# Substitutions in a minibinder against a Burkholderiaceae calcium binding protein

The target is a calcium binding protein from Burkholderiaceae.

Target sequence: MAKPRIDAKREHRIEMEVVVDAYTEEERAMSWYCYLEEQLSFPFEAGIRQAMASSPLHPGEHVSVTGLAHEDLCRVGIFVWARWGQRDVVAPLAQIVPVNSDKPTRLAVADWHYWHDQGYAF

Starting binder sequence: MSWEEVMEKARDVEGQIADVRFLLSQGAGEEAEALEFQLEIKEISLRWLRRELMRMRREERREEAS

Computed backbone of the complex, before any changes:
Amino acid sequence: MAKPRIDAKREHRIEMEVVVDAYTEEERAMSWYCYLEEQLSFPFEAGIRQAMASSPLHPGEHVSVTGLAHEDLCRVGIFVWARWGQRDVVAPLAQIVPVNSDKPTRLAVADWHYWHDQGYAF
Amino acid sequence: MSWEEVMEKARDVEGQIADVRFLLSQGAGEEAEALEFQLEIKEISLRWLRRELMRMRREERREEAS
Repeated sequence: MAKPRIDAKREHRIEMEVVVDAYTEEERAMSWYCYLEEQLSFPFEAGIRQAMASSPLHPGEHVSVTGLAHEDLCRVGIFVWARWGQRDVVAPLAQIVPVNSDKPTRLAVADWHYWHDQGYAF
Repeated sequence: MSWEEVMEKARDVEGQIADVRFLLSQGAGEEAEALEFQLEIKEISLRWLRRELMRMRREERREEAS
């Protein structure tokens, strides 16, 4: 996997607007959860950008993302409820790509993808 | 979420847990580690859903008592 490039503008914005005053992993996880809950407009249609061990979803699948999953999962990562066919599944936001969603949703998901792809800890 | 939505999600997750456990029992090979991780996530989710049902039941009782 190629090493991701640093996006200094995005890092500054995340540091100032998302994780400001969060000093522990738990505080940063809750800060991300609050930010995503505020910015994401549910439901939104989405594709899958990569397979992940935490999820049965693969590229080529289509889902409707209906909400953030519960905060108990924040210690593992940021998860969403996704409607996959006739089932509700829990899937990592890291594999979710919004399709035709509003700008705040696209930006917030991209922010989480960036943070996740850098390998940053909560 | 409504009571009905939480119940439906819980039923879905219970079925998914049963499916993953079945696959593991059949010898998952190289997929076993991923399936075990997925099982952990689903079990955490089911535990949360069941707590949510209990919370809603307690809230309903408080409203009836007021």

All structures and binding outcomes described here are computational predictions, not measurements.

## Round 1: R51Q

What happens when Arg51, on helix 2 of the starting binder, becomes a neutral glutamine?

Prediction: The variant is predicted to bind more weakly. Arg51 forms a salt bridge with target Asp72, and losing that charge pair is a likely cause, although the variant cannot be placed reliably on the target. The starting design remains the parent, the best design so far, on which each round builds.

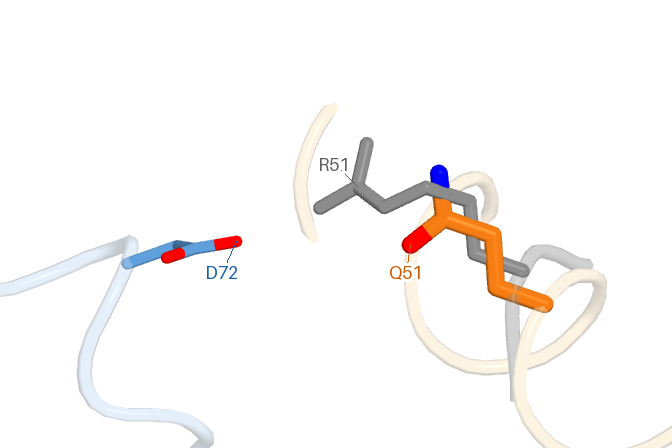
R51Q beside target Asp72, with the old side chain gray, the new one orange and the target's residue blue. These views use one predicted model apiece and draw its polar contacts as dashes; a bond that most other predictions lack is treated as absent in the text.

## Round 2: F37Y

How does the binder respond when Phe37, on helix 2, gains a hydroxyl to become tyrosine?

Prediction: Predicted binding is reduced. Phe37 rests against target Ala53, Ser54 and Val76, while the position of tyrosine is uncertain. The hydroxyl may crowd this patch or be buried without a hydrogen-bond partner.

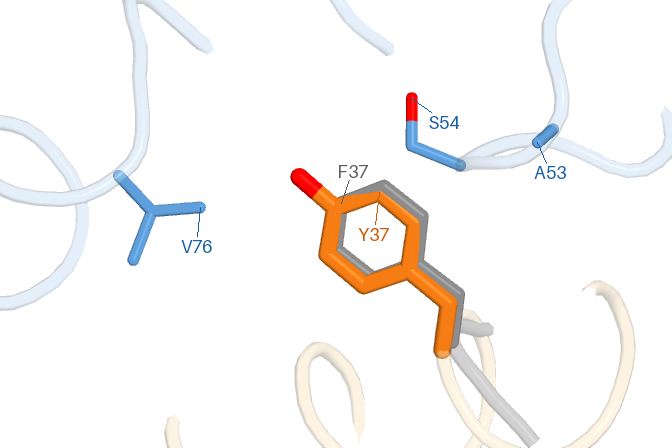
F37Y with target Ala53, Ser54 and Val76.

## Round 3: E8K + L49F

What follows from reversing a charge on the binder's helix 1 while enlarging a leucine on helix 2?

Prediction: The pair comes out far behind in the prediction. In the parent, Glu8 forms a salt bridge with target Arg83, and Leu49 lies against target Trp81. Lysine could repel the arginine and phenylalanine could crowd the tryptophan, but the variant has no dependable structure, and this round cannot separate the effects.

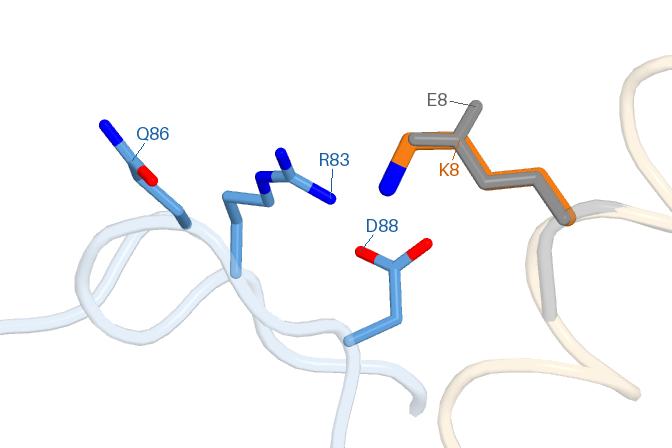
E8K overlaid on the parent's pose, with target Arg83, Gln86 and Asp88.

## Round 4: S45V

How does nonpolar valine compare with the binder's small, polar Ser45 on helix 2?

Prediction: The substitution is predicted to be damaging. Ser45 touches target His70 and hydrogen-bonds to it. Valine's contacts are unresolved, but its side chain cannot make that bond, which plausibly accounts for the loss.

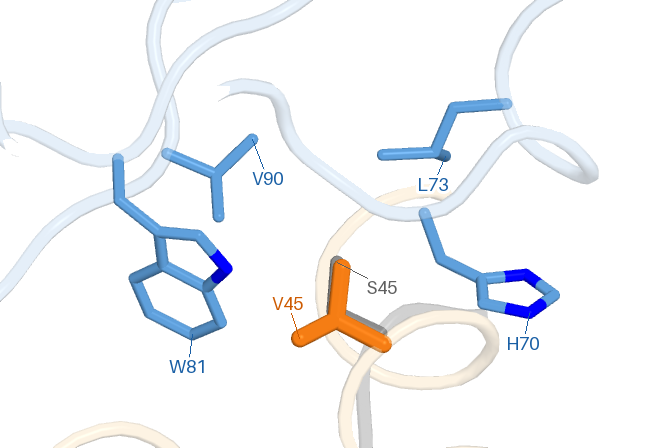
S45V among target His70, Leu73, Trp81 and Val90.

## Round 5: S45L + W48N

What if binder Ser45 grows to leucine while Trp48, a turn along the helix, shrinks to asparagine?

Prediction: This variant is predicted to bind much more weakly. Both original residues contact target His70, and no trustworthy arrangement emerges without them. Removing a hydroxyl and a broad aromatic face together may leave the histidine poorly held, though each substitution's share is unknown.

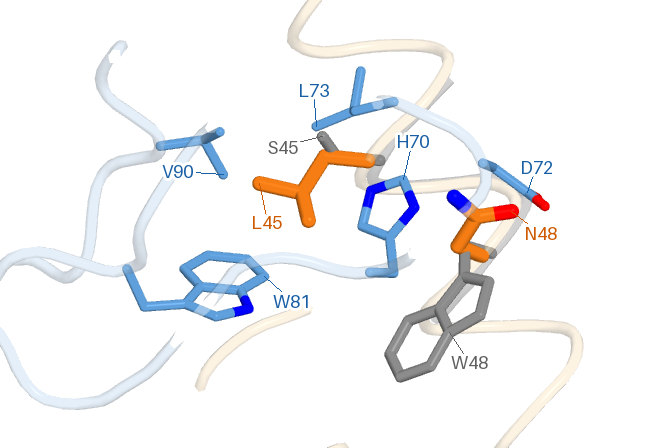
S45L + W48N overlaid on the parent's pose, near target His70, Asp72, Leu73 and Trp81.

## Round 6: E30D + F37L

What comes of shortening the binder's loop residue Glu30 to aspartate and replacing Phe37 with leucine?

Prediction: Predicted binding is improved, and both substitutions pass into the new parent. Position 30 has no consistent contact with the target before or after. Leu37 still meets target Ala53 and Ser54 but no longer reaches Val76. A smaller nonpolar side chain may settle more easily against this target loop, but the contacts do not explain the gain, and neither substitution can be credited alone.

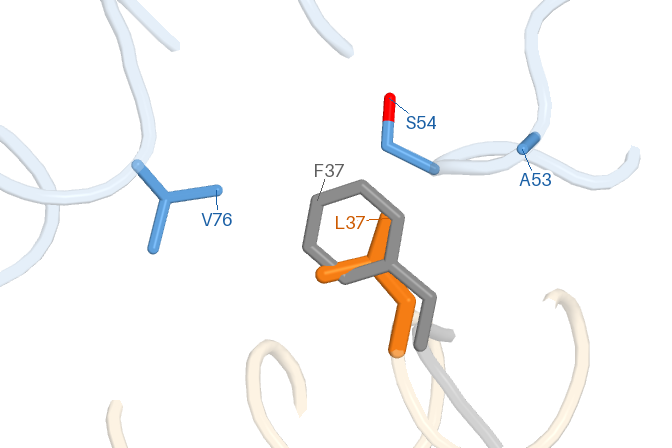
F37L with target Ala53, Ser54 and Val76.

## Round 7: L49F

How does the new parent fare with phenylalanine in place of Leu49 as its only change?

Prediction: It comes out far behind in the prediction. Leu49 sits against target Trp81, and with phenylalanine the binding mode becomes uncertain, perhaps because the rigid ring does not fit. L49F could therefore account for the loss in round 3, leaving the effect of E8K unknown.

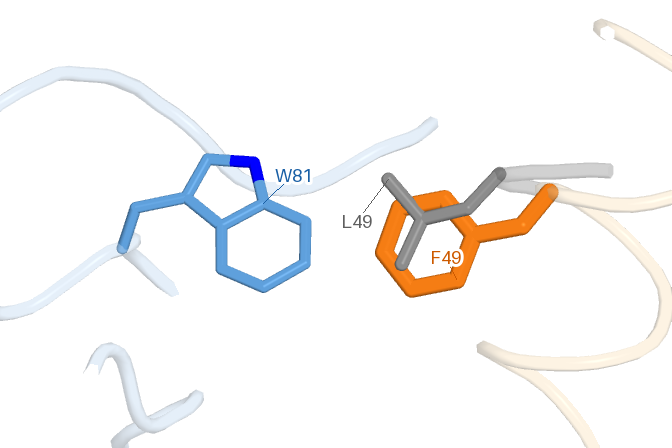
L49F beside target Trp81.

## Round 8: K9N + Q38V

What is the effect of asparagine at position 9 on the binder's helix 1, together with valine at 38 on helix 2?

Prediction: Predicted binding is sharply reduced. Lys9 lies against target Trp81 and Asp88 and forms a salt bridge with the latter. Gln38 hydrogen-bonds to the backbone of target Ala53 and touches Ser54 and Ser55. The new contacts are uncertain, but asparagine lacks the charge and valine lacks the amide, so either could contribute.

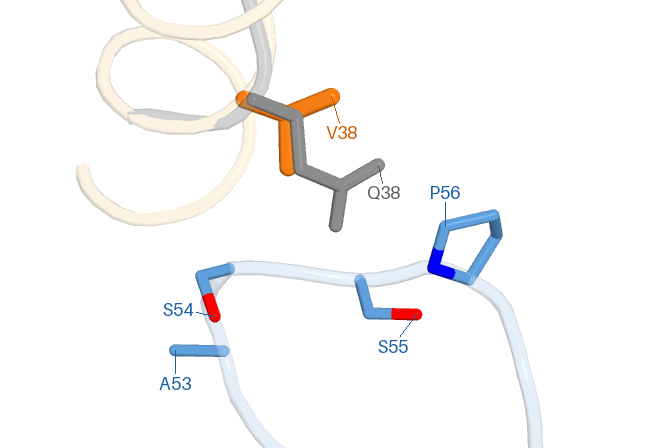
Q38V overlaid on the parent's pose, with target Ala53, Ser54, Ser55 and Pro56.

## Round 9: I44A + R51Q

What happens when the binder's Ile44, on helix 2, is trimmed to alanine and Arg51 becomes glutamine?

Prediction: The combination is predicted to be severely damaging. It removes the branched side chain that meets target Leu73 and the charge that pairs with target Asp72, and it yields no reliable complex. R51Q alone costs less in round 1, which suggests that Ile44 also matters, although the parents differ.

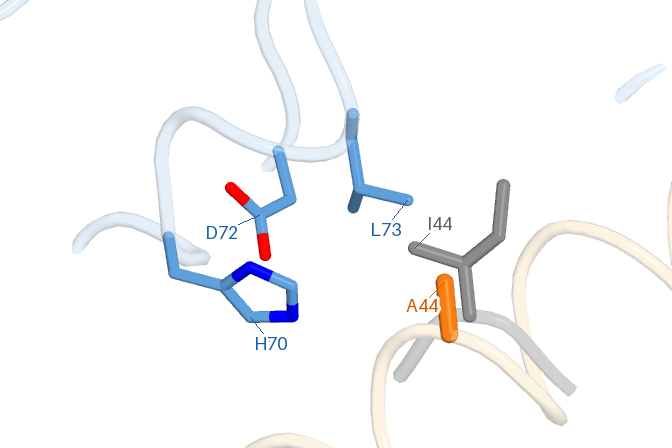
I44A with target His70, Asp72 and Leu73.

## Round 10: S45H

How does histidine, another side chain able to hydrogen-bond, perform in place of binder Ser45?

Prediction: The design is predicted to bind far more weakly. Serine bonds to target His70 with a very short side chain. Histidine's placement is unclear, but its ring is probably too large to reproduce that geometry, so polarity alone seems insufficient.

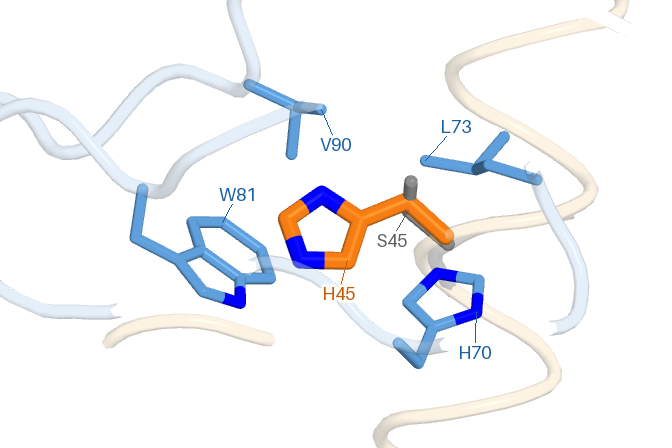
S45H overlaid on the parent's pose, among target His70, Leu73, Trp81 and Val90.

## Round 11: I41Y + S45L

What results from enlarging two residues on successive turns of the binder's helix 2, Ile41 to tyrosine and Ser45 to leucine?

Prediction: The variant falls far behind the parent in the prediction. Ile41 nestles among target Ser54, Leu73, Val76 and Phe79, a largely nonpolar site that may not accept a long, polar-tipped ring. Leu45 also gives up the hydrogen bond to target His70. The resulting structure is uncertain, and the blame cannot be divided.

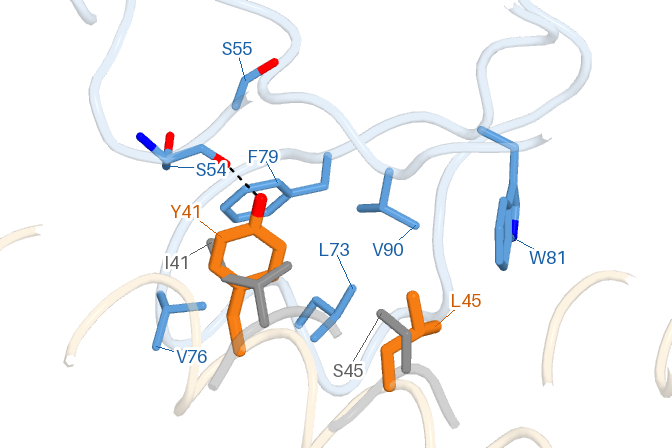
I41Y + S45L with target Ser54, Leu73, Val76, Phe79 and Trp81.

## Round 12: W48R

What does exchanging the binder's aromatic Trp48 for a positively charged arginine do?

Prediction: Predicted binding is reduced. Trp48 leans on target His70, and a flexible, charged chain probably replaces that flat surface poorly. Target Glu71 and Asp72 are nearby, but the model is too uncertain to establish a new salt bridge.

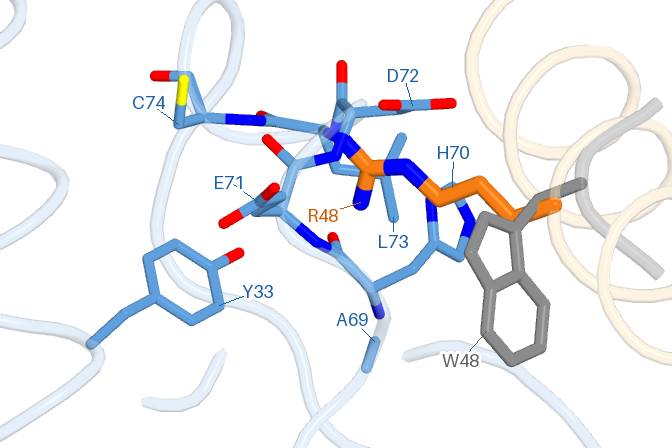
W48R overlaid on the parent's pose, near target His70, Glu71, Asp72 and Leu73.

## Round 13: Q16M + L49V

How does the binder fare with methionine for Gln16 on helix 1 and valine for Leu49 on helix 2?

Prediction: Together they are predicted to be highly damaging. Gln16 hydrogen-bonds to the backbone of target Asp88, a role methionine is poorly equipped for, and valine may be too short to reach target Trp81 as leucine does. Either explanation is possible, since the variant's contacts cannot be assigned.

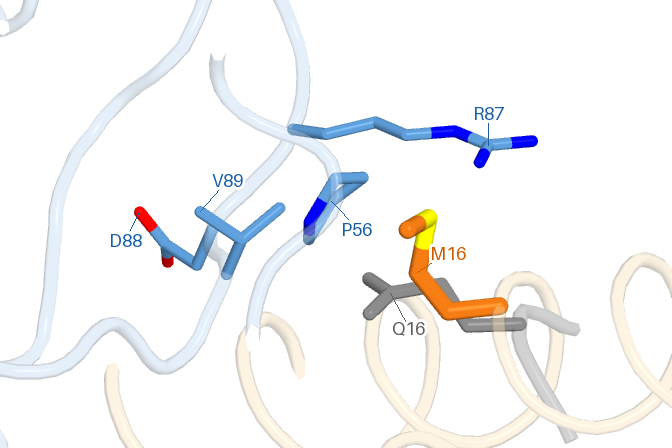
Q16M with target Pro56, Arg87, Asp88 and Val89.

## Round 14: I41L

What changes when binder Ile41 becomes its isomer, leucine?

Prediction: The variant is predicted to bind more weakly. Ile41 contacts target Ser54, Leu73, Val76 and Phe79, whereas leucine's fit is unresolved. The two side chains are alike in size and hydrophobicity, so this site appears sensitive to where the chain branches.

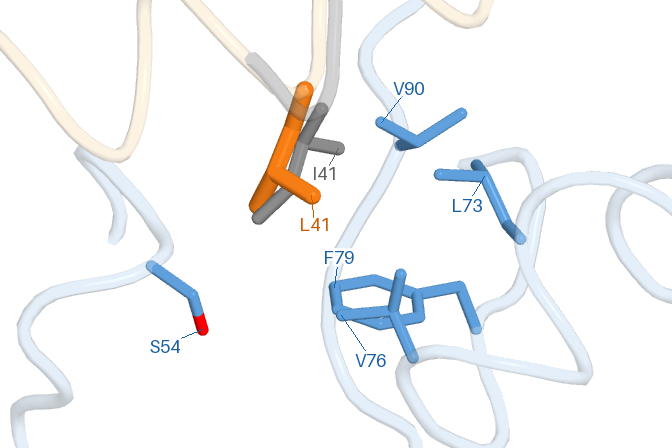
I41L among target Ser54, Leu73, Val76, Phe79 and Val90.

## Round 15: I44F

How does an aromatic phenylalanine compare with the binder's Ile44?

Prediction: Predicted binding is greatly reduced. Ile44 rests on target Leu73, and the phenylalanine variant finds no well-defined place on the target. The ring may hold helix 2 away from the surface, outweighing any benefit of its extra nonpolar area.

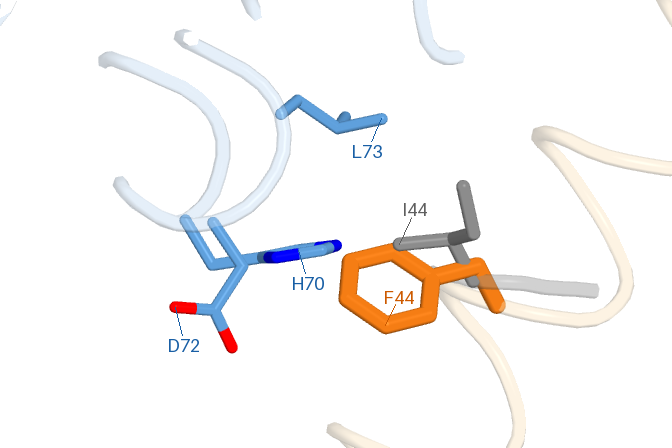
I44F with target His70, Asp72 and Leu73.

## Round 16: Q16W + W48H

What if the binder gains a tryptophan at position 16 and trades the one at 48 for histidine?

Prediction: This design is predicted to bind much more weakly. Trp16 may be too bulky to preserve glutamine's bond to the backbone of target Asp88, while His48 offers target His70 a smaller ring. No dependable structure distinguishes these possibilities.

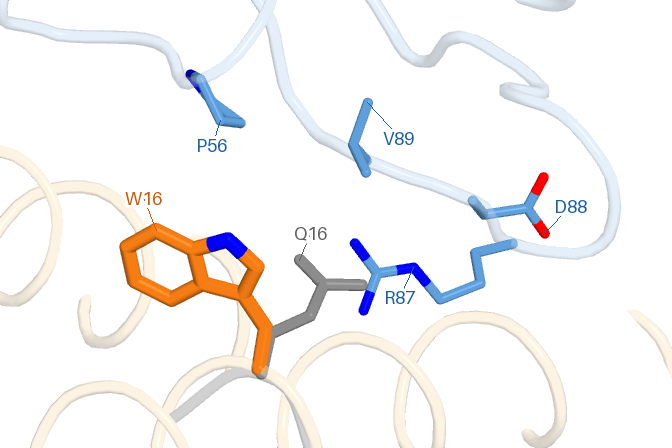
Q16W overlaid on the parent's pose, with target Pro56, Arg87, Asp88 and Val89.

## Round 17: S45T

What is the effect of adding a methyl group to binder Ser45, making it threonine?

Prediction: The variant is predicted to bind much more tightly and becomes the parent. Thr45 keeps the hydrogen bond to target His70 and adds contact with target Trp81. Valine, similar in shape but without a hydroxyl, comes out behind in round 4, so the gain probably depends on combining the bond with a little extra packing.

Elsewhere, binder Glu8 and Asp12 lose their salt bridges with target Arg83, which suggests that those pairings are dispensable.

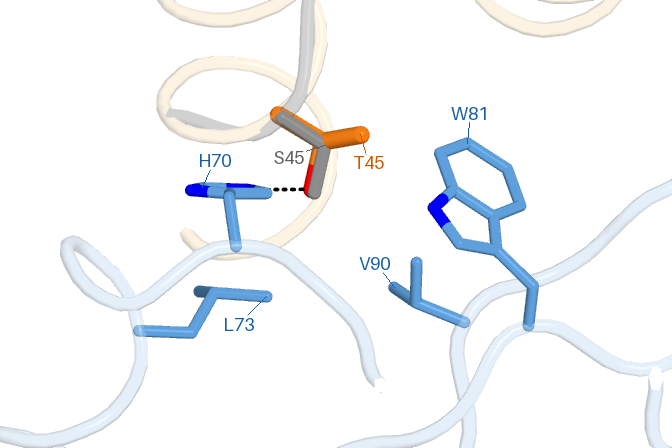
S45T among target His70, Leu73, Trp81 and Val90.

## Round 18: D19E

What follows from lengthening Asp19, on the binder's helix 1, to glutamate?

Prediction: The substitution comes out behind in the prediction and is not kept. Both acids form a salt bridge with target Arg87, and binder Thr45 even gains packing against target His70, so the contacts do not explain the loss. One possibility is that the longer, more flexible chain costs more to hold in place.

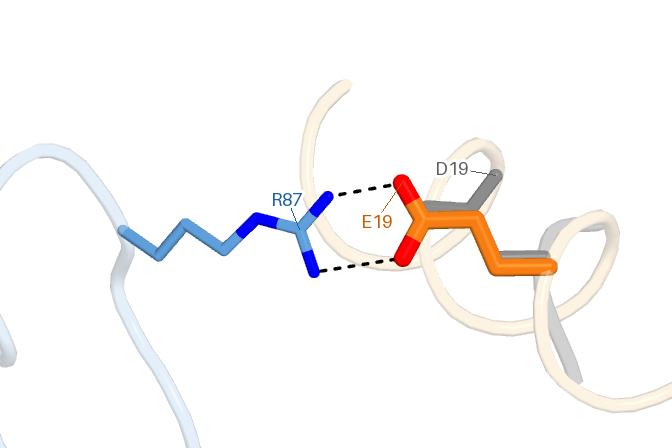
D19E beside target Arg87.

## Round 19: A34L + I41M

How does the binder's helix 2 respond to leucine for Ala34 and methionine for Ile41?

Prediction: The pair is predicted to be strongly damaging, and the parent stands. Ala34 sits against target Ala53, where leucine may lack room. Ile41 meets target Ser54, Leu73 and Phe79, which unbranched methionine may fit less snugly. The variant's placement is uncertain, and neither substitution is tested alone.

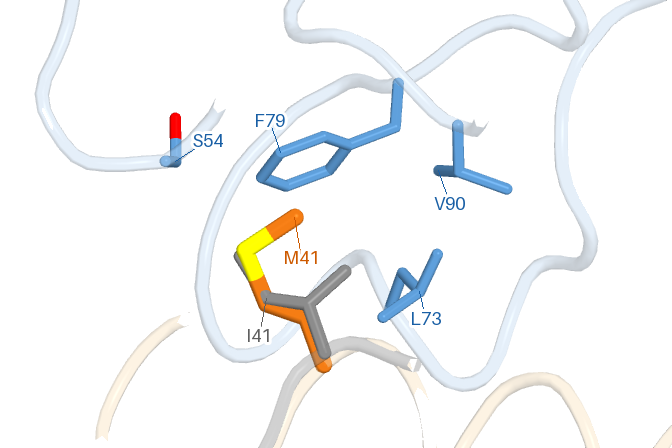
I41M with target Ser54, Leu73, Phe79 and Val90.

## The final design: E30D + F37L + S45T

The best design overall comes from round 17 and is predicted to bind far more tightly than the starting binder, with a confidently modelled interface.

Final binder sequence: MSWEEVMEKARDVEGQIADVRFLLSQGAGDEAEALELQLEIKEITLRWLRRELMRMRREERREEAS

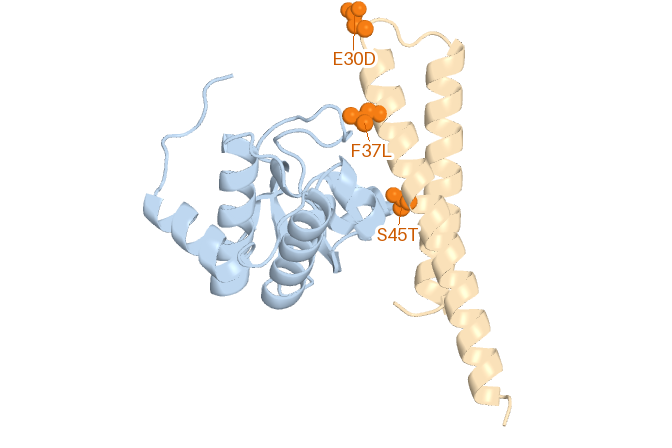
The whole final complex, with the target pale blue, the binder pale orange and the side chains changed by E30D + F37L + S45T as orange spheres.

## What this target wants from a binder

On the binder's helix 2, the predictions favor closely fitted side chains. Position 45 does best with threonine, which bonds to target His70 and touches target Trp81. Around it, the preferred residues are Ile41 against target Leu73 and Phe79, Ile44 against target Asp72 and Leu73, Trp48 against target His70, and Leu49 against target Trp81. Arg51 supplies a positive charge for target Asp72. Binder Ala34, Leu37 and Gln38 cover the target loop from Ala53 to Ser55 with nonpolar contacts and a backbone hydrogen bond, though support for those choices comes from paired substitutions.

On helix 1, the favored design is mostly polar. Lys9 pairs with target Asp88, Asp12 and Gln16 bond to that residue's backbone, and Val13 touches target Trp81. Opposite target Arg87, position 19 does better with aspartate than with glutamate. The other helix 1 contacts are not tested individually.

The predictions argue against phenylalanine at binder positions 44 and 49, tyrosine at 37, leucine at 41, arginine at 48, losing the charge at 51, and nonpolar or bulky residues at 45. Overall, they favor keeping the central hydrogen bond to target His70 and adding only a little nonpolar bulk beside it.